# Minibinder substitutions against a Hungatella DUF3168 protein

The target is a DUF3168 domain-containing protein from Hungatella.

Target sequence: MYNEIVDKVAEQLSILFPPEQGYYIYTEAAAQELSSPCFYTGFLETSEKNTTLAGVYRSSFLYIRYFPGGSEQPSREIYRVLDILMEQRWIITLDHGFKLNGTGKNGRIEEANGGRFLSFSLQFSTFGIREKSEEEAMEGIEIR

Starting binder sequence: SLGRLREYGLNFEQLDAFGLRPDDPDLSHIEKLYRMVAFLKPILRRRMPGAELVYVEVEFDDDRRISSAHVIIREPPPQ

A model of the two together, with the target as the first chain:
């Protein structure tokens, strides 16, 4: 599931920022030899919380980082990209037909290695129920 | 019990058709999930005897209605 979400996000980024316009999209962290301008996308954090005995809340944070590279106007490029990402409705449809809405759009301008970049994030949240097998339920029956 | 895991999606139209998108304000998120489980179990038992419902997860829309569902089952072990 998580790989498919990343693939679908990368696909949407390539639509918004086509490679023929000079944009590169990466899903693996790599050494300093990256083409720019570029995007990175992947999951930053995934968590699960039991809400009841069988109930489960899952929350996952996906990042999109944009590096303007050697642009003469890196801040203007960052603001332009941020506007596009904030305006996008992040709906991800998985191959089985399960549909997820990216919420909690958050953009931060950060600085690393002497350069500015955009750090953008989304949250995907689901509610679920785990069913115990008949074997597991039988094993849990003890009279003491 | 080493049956294969199978995954299914239920789209908006299927959920509507099955009455699995209640907008009753008295129903919690978890109660709506239990209704879906209660709907799926007899269907699974009839159509795939020996299979087990493992996990159901849903996405809620802005109106607290189920907009999409993901269903994981375990097939019966091969004979």
């Amino acid at each position: 599931m998580y790989n498919e979400i990343v693939d679908k996000v990368a696909e949407q980024l390539s639509i918004l920022f086509p490679p023929e316009q000079g944009y590169y999209i990466y899903t693996e962290a790599a050494a300093q030899e990256l083409s720019s301008p570029c995007f990175y996308t992947g999951f930053l954090e995934t968590s699960e919380k039991n809400t009841t005995l069988a109930g489960v809340y899952r929350s996952s944070f996906l990042y999109i980082r944009y590096f303007p590279g050697g642009s003469e106007q890196p801040s203007r490029e960052i603001y332009r990209v941020l506007d596009i990402l904030m305006e996008q409705r992040w709906i991800i449809t998985l191959d089985h037909g399960f549909k997820l809405n990216g919420t909690g759009k958050n953009g931060r301008i950060e600085e690393a290695n002497g350069g500015r970049f955009l750090s953008f994030s989304l949250q995907f949240s689901t509610f679920g129920i785990r069913e115990k097998s008949e074997e597991e339920a039988m094993e849990g029956i003890e009279i003491r | 019990s080493l049956g294969r895991l199978r995954e299914y999606g239920l789209n908006f139209e299927q959920l509507d058709a099955f009455g699995l998108r209640p907008d009753d304000p008295d129903l919690s998120h978890i109660e709506k999930l239990y209704r879906m489980v209660a709907f799926l179990k007899p269907i699974l038992r009839r159509r795939m005897p020996g299979a087990e419902l493992v996990y159901v997860e849903v996405e809620f829309d802005d109106d607290r209605r189920i907009s999409s569902a993901h269903v994981i089952i375990r097939e019966p072990p091969p004979q």

All structures and outcomes here are computed predictions, and none has been tested by experiment.

## 1. S1→L and E57→Y

The binder substitutions S1→L, at the N-terminus, and E57→Y, in strand 2, are predicted to destabilize the complex. S1 has no consistent partner, but E57 forms a salt bridge with target R58, hydrogen bonds to target T126 and touches target F98. The candidate cannot be placed reliably on the target, so its new contacts are unknown, though losing the acid is a plausible cause. The starting design remains the parent sequence.

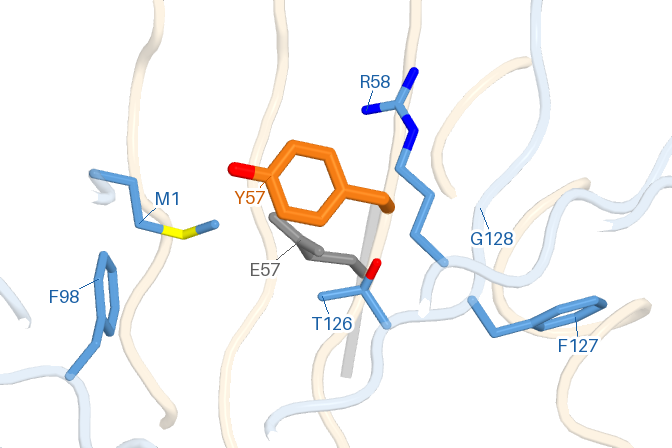
E57→Y near target R58, F98 and T126, with the old side chain gray, the new one orange and target residues blue. Dashes in these pictures mark polar contacts in a single prediction; the description keeps to bonds found in a majority of the models.

## 2. I30→W and E52→R

With I30→W in helix 2 and E52→R in strand 2, predicted affinity increases. Where I30 touches target I129, the broad tryptophan ring spreads across target T51, G55, V56, Y57 and F127. Position 52 meets target S133 with either side chain. The wider coverage makes W30 the likelier contributor, and both substitutions enter the parent sequence.

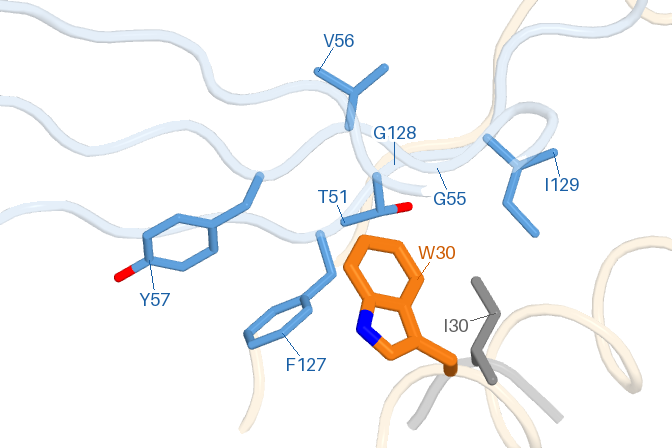
I30→W beside target T51, G55, V56, Y57, F127 and I129.

## 3. A69→Y and H70→I

A69→Y and H70→I, neighbors in strand 3, come out far behind in the prediction. In the parent sequence, A69 grazes target F98 and H70 rests against it. The candidate has no dependable binding geometry. Tyrosine may be too bulky for the alanine site, or isoleucine may suit F98 poorly, but these explanations cannot be separated.

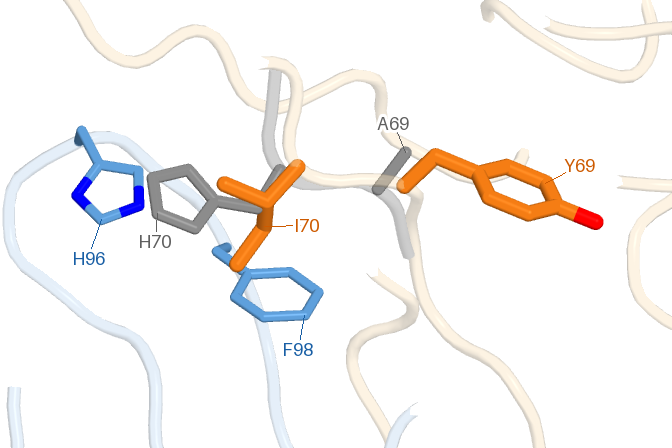
A69→Y and H70→I, laid onto the earlier design's pose, near target H96 and F98.

## 4. Y55→W and F60→I

Y55→W and F60→I, both in strand 2, leave predicted affinity about the same. W55 retains the tyrosine's contacts with target R58, G128, I129 and R130 and adds target V56. I60 meets target F127, as phenylalanine does. Both sites appear to accept another sizable, mostly nonpolar side chain, but neither substitution is kept.

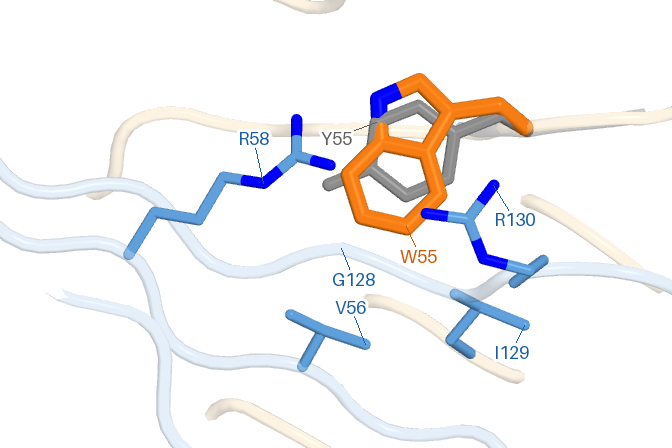
Y55→W alongside target V56, R58, I129 and R130.

## 5. L53→E and E57→Y

Pairing L53→E with E57→Y in strand 2 is predicted to impair binding severely. Binder L53 only brushes target E131, whereas E57 engages target R58, F98 and T126. No reliable arrangement emerges for the candidate. The shared substitution with candidate 1 casts suspicion on E57→Y, although an acid near target E131 could add a penalty of its own.

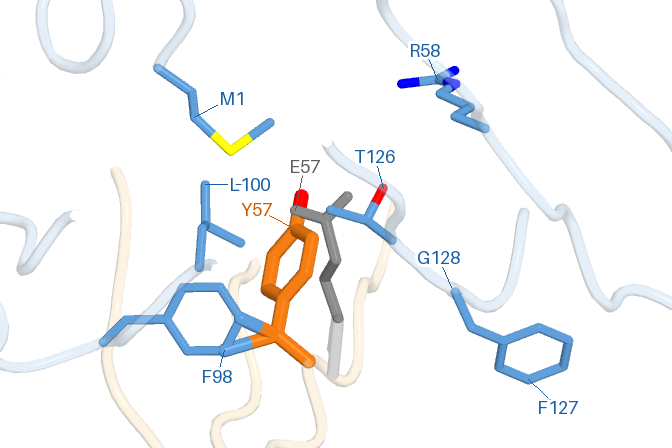
E57→Y among target R58, F98, L100 and T126.

## 6. E59→S and H70→R

E59→S in strand 2 and H70→R in strand 3 are predicted to stabilize the complex. The short serine gives up glutamate's hydrogen bonds to target N101, bonds to the backbone of target K99 instead and stays against target L100. N101 finds new partners in binder S67 and the backbone of binder F60, suggesting that a smaller residue lets this region settle differently.

R70 preserves the contact with target F98 but brings a like charge near target R58. Binder G9 also loses its backbone bond to target H96, while binder V37 and Y55 part from target I129 and R58, respectively. Both substitutions are carried forward, with their separate contributions unresolved.

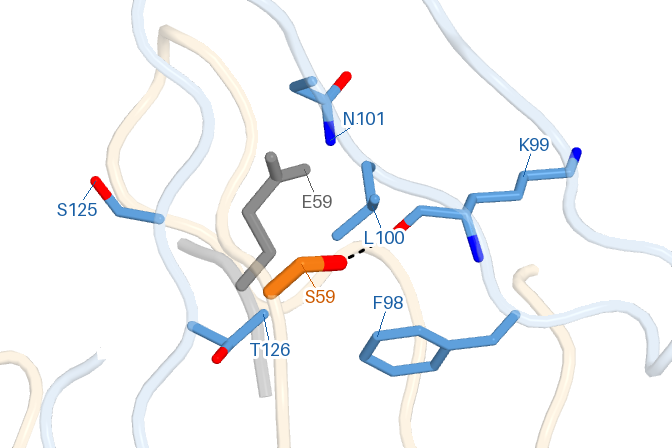
E59→S next to target K99, L100 and N101.

## 7. Y55→Q and E57→M

Predicted affinity decreases sharply with Y55→Q and E57→M in strand 2. Tyrosine lies along target G128, I129 and R130, while glutamine only skims I129 and R130. Methionine touches target F98 and T126 but supplies neither the salt bridge to target R58 nor the hydrogen bond to T126. Losing aromatic surface and charge pairing together probably outweighs a new bond from binder R52 to the backbone of target K132.

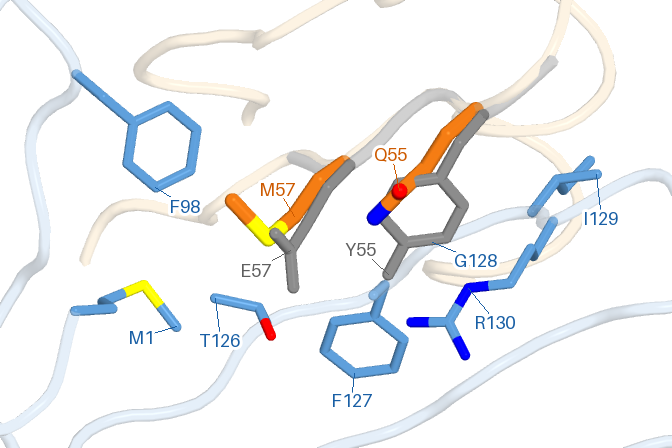
Y55→Q and E57→M facing target F98, T126, I129 and R130.

## 8. H29→R and W30→V

The helix 2 substitutions H29→R and W30→V are predicted to destabilize the complex greatly. Of the broad target patch under tryptophan, valine reaches only F127, and R29 makes weaker contact with that ring than histidine does. The bond between binder S67 and target N101 also disappears. Valine seems too small to cover this surface, though arginine may share the cost.

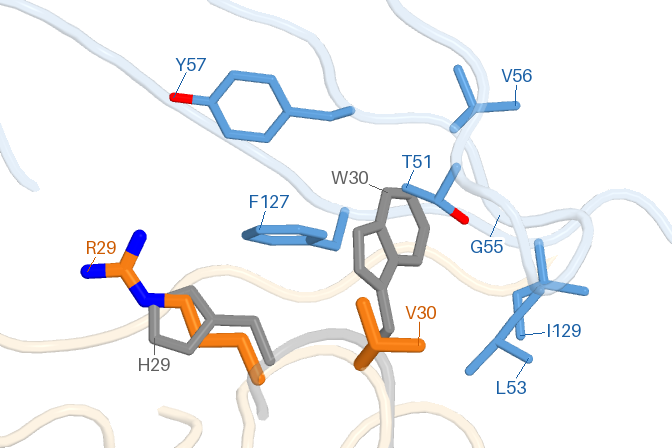
H29→R and W30→V near target T51, Y57, F127 and I129.

## 9. S68→F and A69→S

The candidate carrying S68→F and A69→S in strand 3 comes out behind in the prediction. F68 still touches target F98 but loses serine's hydrogen bond to the backbone of target K99, while position 69 remains marginal. Binder S67 switches its bond from target N101 to that backbone, and binder W30 loses target Y57 and I129. Bulk at position 68 may shift the interface, a cost that a new salt bridge from binder D62 to target R89 does not offset.

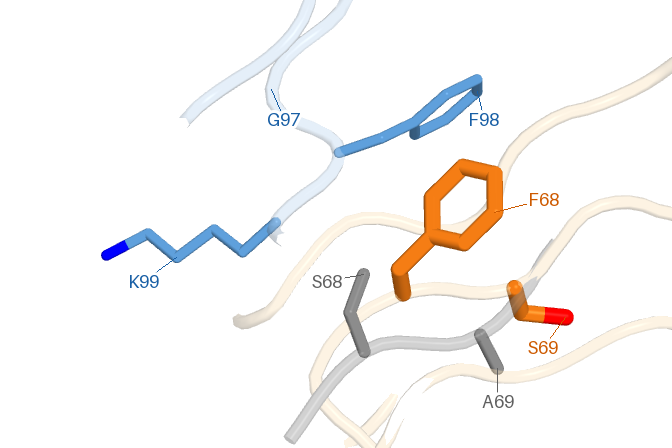
S68→F and A69→S beside target G97, F98 and K99.

## 10. S59→E and S68→D

S59→E in strand 2 and S68→D in strand 3 are predicted to impair binding by a wide margin. E59 trades the backbone of target K99 for that of target N101, and binder F60 loses its backbone bond to N101. D68 keeps a hydrogen bond to the K99 backbone but otherwise sits less closely against that residue. Acids on neighboring strands may repel each other or fit poorly in space suited to serines.

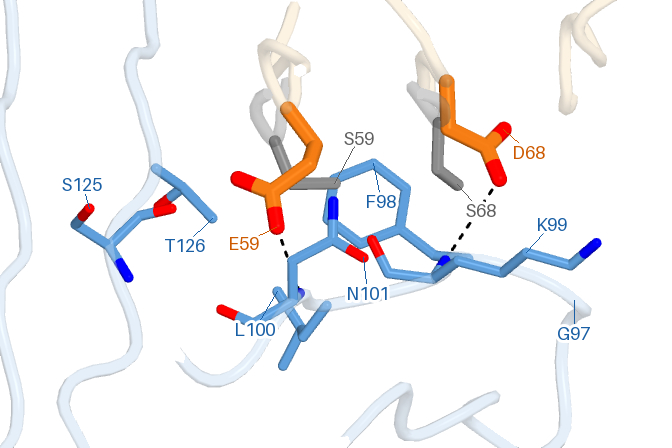
S59→E and S68→D along target F98, K99, L100 and N101.

## 11. E57→D and S67→T

With E57→D in strand 2 and S67→T in strand 3, predicted affinity decreases. Aspartate keeps the salt bridge to target R58 but loses the hydrogen bond to target T126, while threonine preserves serine's bond to target N101. Binder W30, K41 and R52 also shed contacts. Position 57 therefore seems to need glutamate's reach as well as its charge.

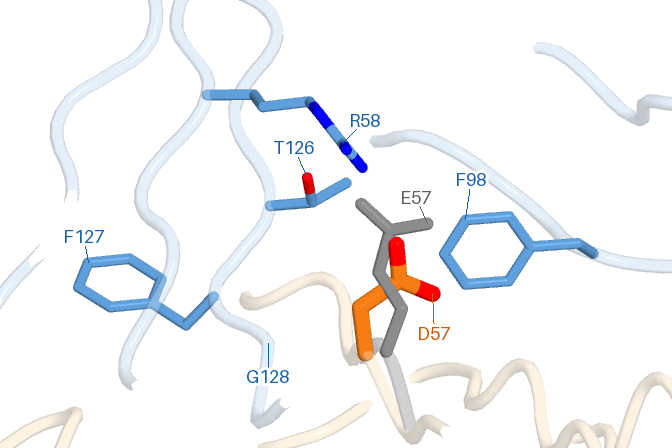
E57→D near target R58, F98 and T126.

## 12. H29→M and S59→N

H29→M in helix 2 and S59→N in strand 2 are predicted to destabilize the complex. Methionine maintains the contact with target F127. Asparagine still bonds to the backbone of target K99 but leans on target F98 instead of L100, and the backbone bond from binder F60 to target N101 is lost. That loss echoes candidate 10, suggesting that larger residues at position 59 disturb the local fit.

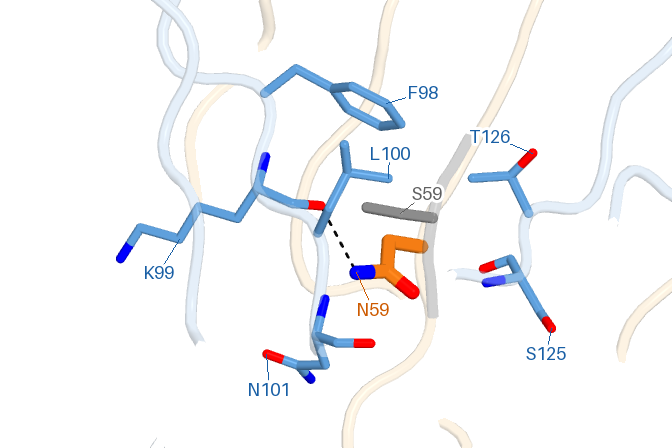
S59→N beside target F98, K99, L100 and N101.

## 13. H29→R and D62→E

H29→R in helix 2 and D62→E in a loop come out level with the parent sequence in the prediction. Arginine rests on target F127 as histidine does, and position 62 exchanges a faint contact with target G102 and T103 for one with target R89. Neither is adopted. Tolerance of R29 here points to W30→V as the main liability in candidate 8.

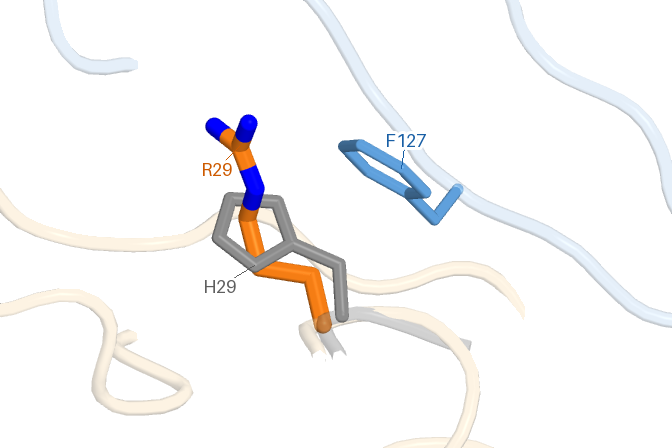
H29→R next to target F127.

## 14. W30→I and Y34→F

Together, W30→I and Y34→F in helix 2 are predicted to impair binding. Isoleucine touches target L53, F127 and I129 but no longer covers target T51, G55, V56 or Y57. F34 keeps tyrosine's contact with target I129, while binder H29, L33 and L53 lose contacts. The smaller side chain at position 30 is the likelier cause, consistent with candidates 2 and 8.

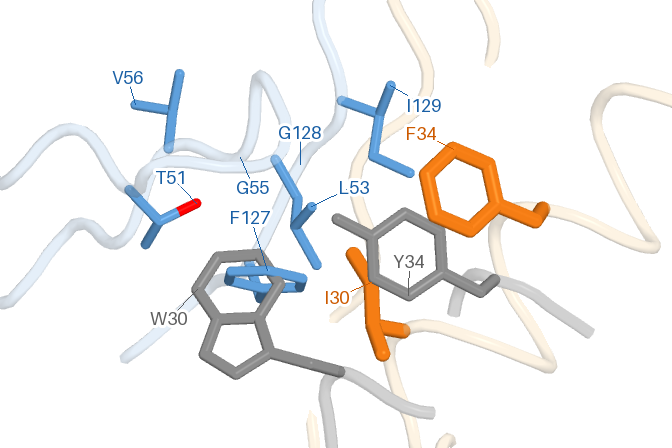
W30→I and Y34→F opposite target T51, L53, F127 and I129.

## 15. H29→Q and V58→L

Predicted affinity is essentially unchanged by H29→Q in helix 2 and V58→L in strand 2. Glutamine stays against target F127. Leucine loses valine's side-chain contact with F127 but preserves the backbone hydrogen bond, which may be what matters more here. The parent sequence is retained.

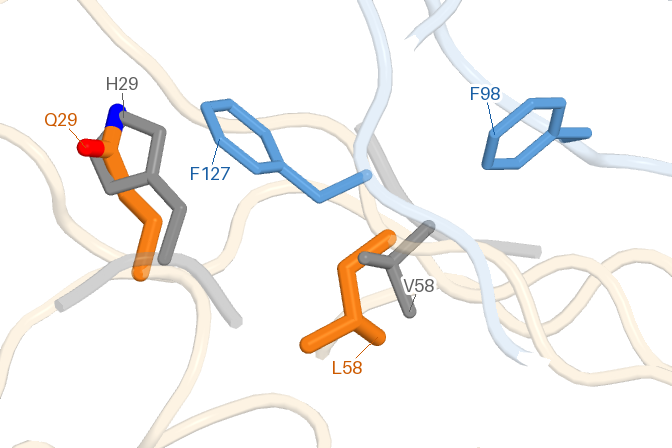
H29→Q and V58→L with target F98 and F127.

## 16. G9→Y and F12→E

G9→Y in strand 1 and F12→E in helix 1 come out ahead in the prediction. Neither position engages the target consistently in the parent sequence. Y9 now lies against the rings of target H96 and F98, and E12 forms a salt bridge with target K99. Binder D62 also gains a salt bridge to target R89 and a hydrogen bond to target N101, although binder W30, R52 and E57 give up some contact. Aromatic packing and charge pairing could each contribute, and both substitutions are kept.

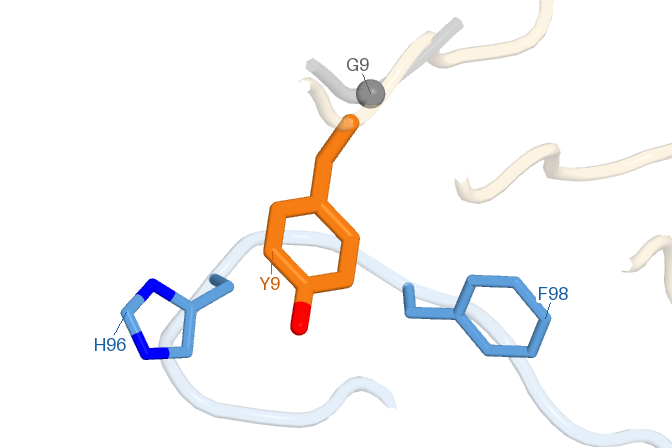
G9→Y beside target H96 and F98.

## 17. L2→H and Y34→V

L2→H in the N-terminal loop and Y34→V in helix 2 make little difference to predicted binding. Position 2 loses a glancing contact with target E135. Tyrosine meets target L53 and I129, whereas valine hardly reaches I129, so that packing appears dispensable in this background. Neither substitution is carried forward.

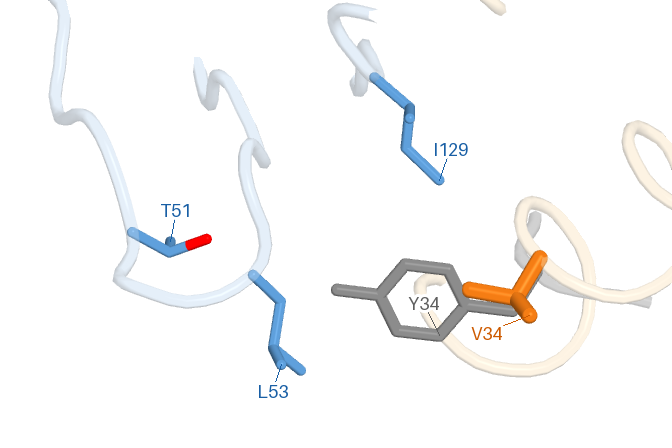
Y34→V near target T51, L53 and I129.

## The resulting design and what the target favors

Candidate 16 is the best overall, combining G9→Y, F12→E, I30→W, E52→R, E59→S and H70→R. It comes out far ahead of the starting design in the prediction, with a confidently modelled interface.

Final binder sequence: SLGRLREYYLNEEQLDAFGLRPDDPDLSHWEKLYRMVAFLKPILRRRMPGARLVYVEVSFDDDRRISSARVIIREPPPQ

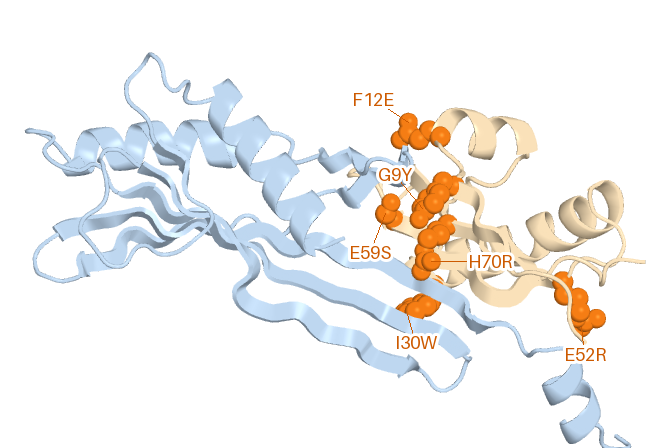
The final complex, with the target pale blue, the binder pale orange and side chains that differ from the start as orange spheres.

The predictions favor a binder that extends the target's sheet, pairing the backbones of binder V54, V56 and V58 with target E131, I129 and F127. On that strand, they favor a large aromatic residue at position 55 and glutamate at 57, long enough to engage both target R58 and T126. In helix 2, tryptophan at 30 covers the target patch around T51, Y57 and F127.

Along the target stretch from H96 to N101, small serines at binder positions 59 and 68 bond to the backbone of target K99. Binder Y9 and E12, favored as a pair, add aromatic contact and a complementary charge. Binder positions 29, 34 and 60 appear more forgiving.

The predictions argue against shrinking W30, shortening or neutralizing E57, and enlarging S59 or S68. Candidates carrying L53→E, Y55→Q, or A69→Y with H70→I also fare poorly. Because every substitution comes with a partner, each preference for a single position remains an inference.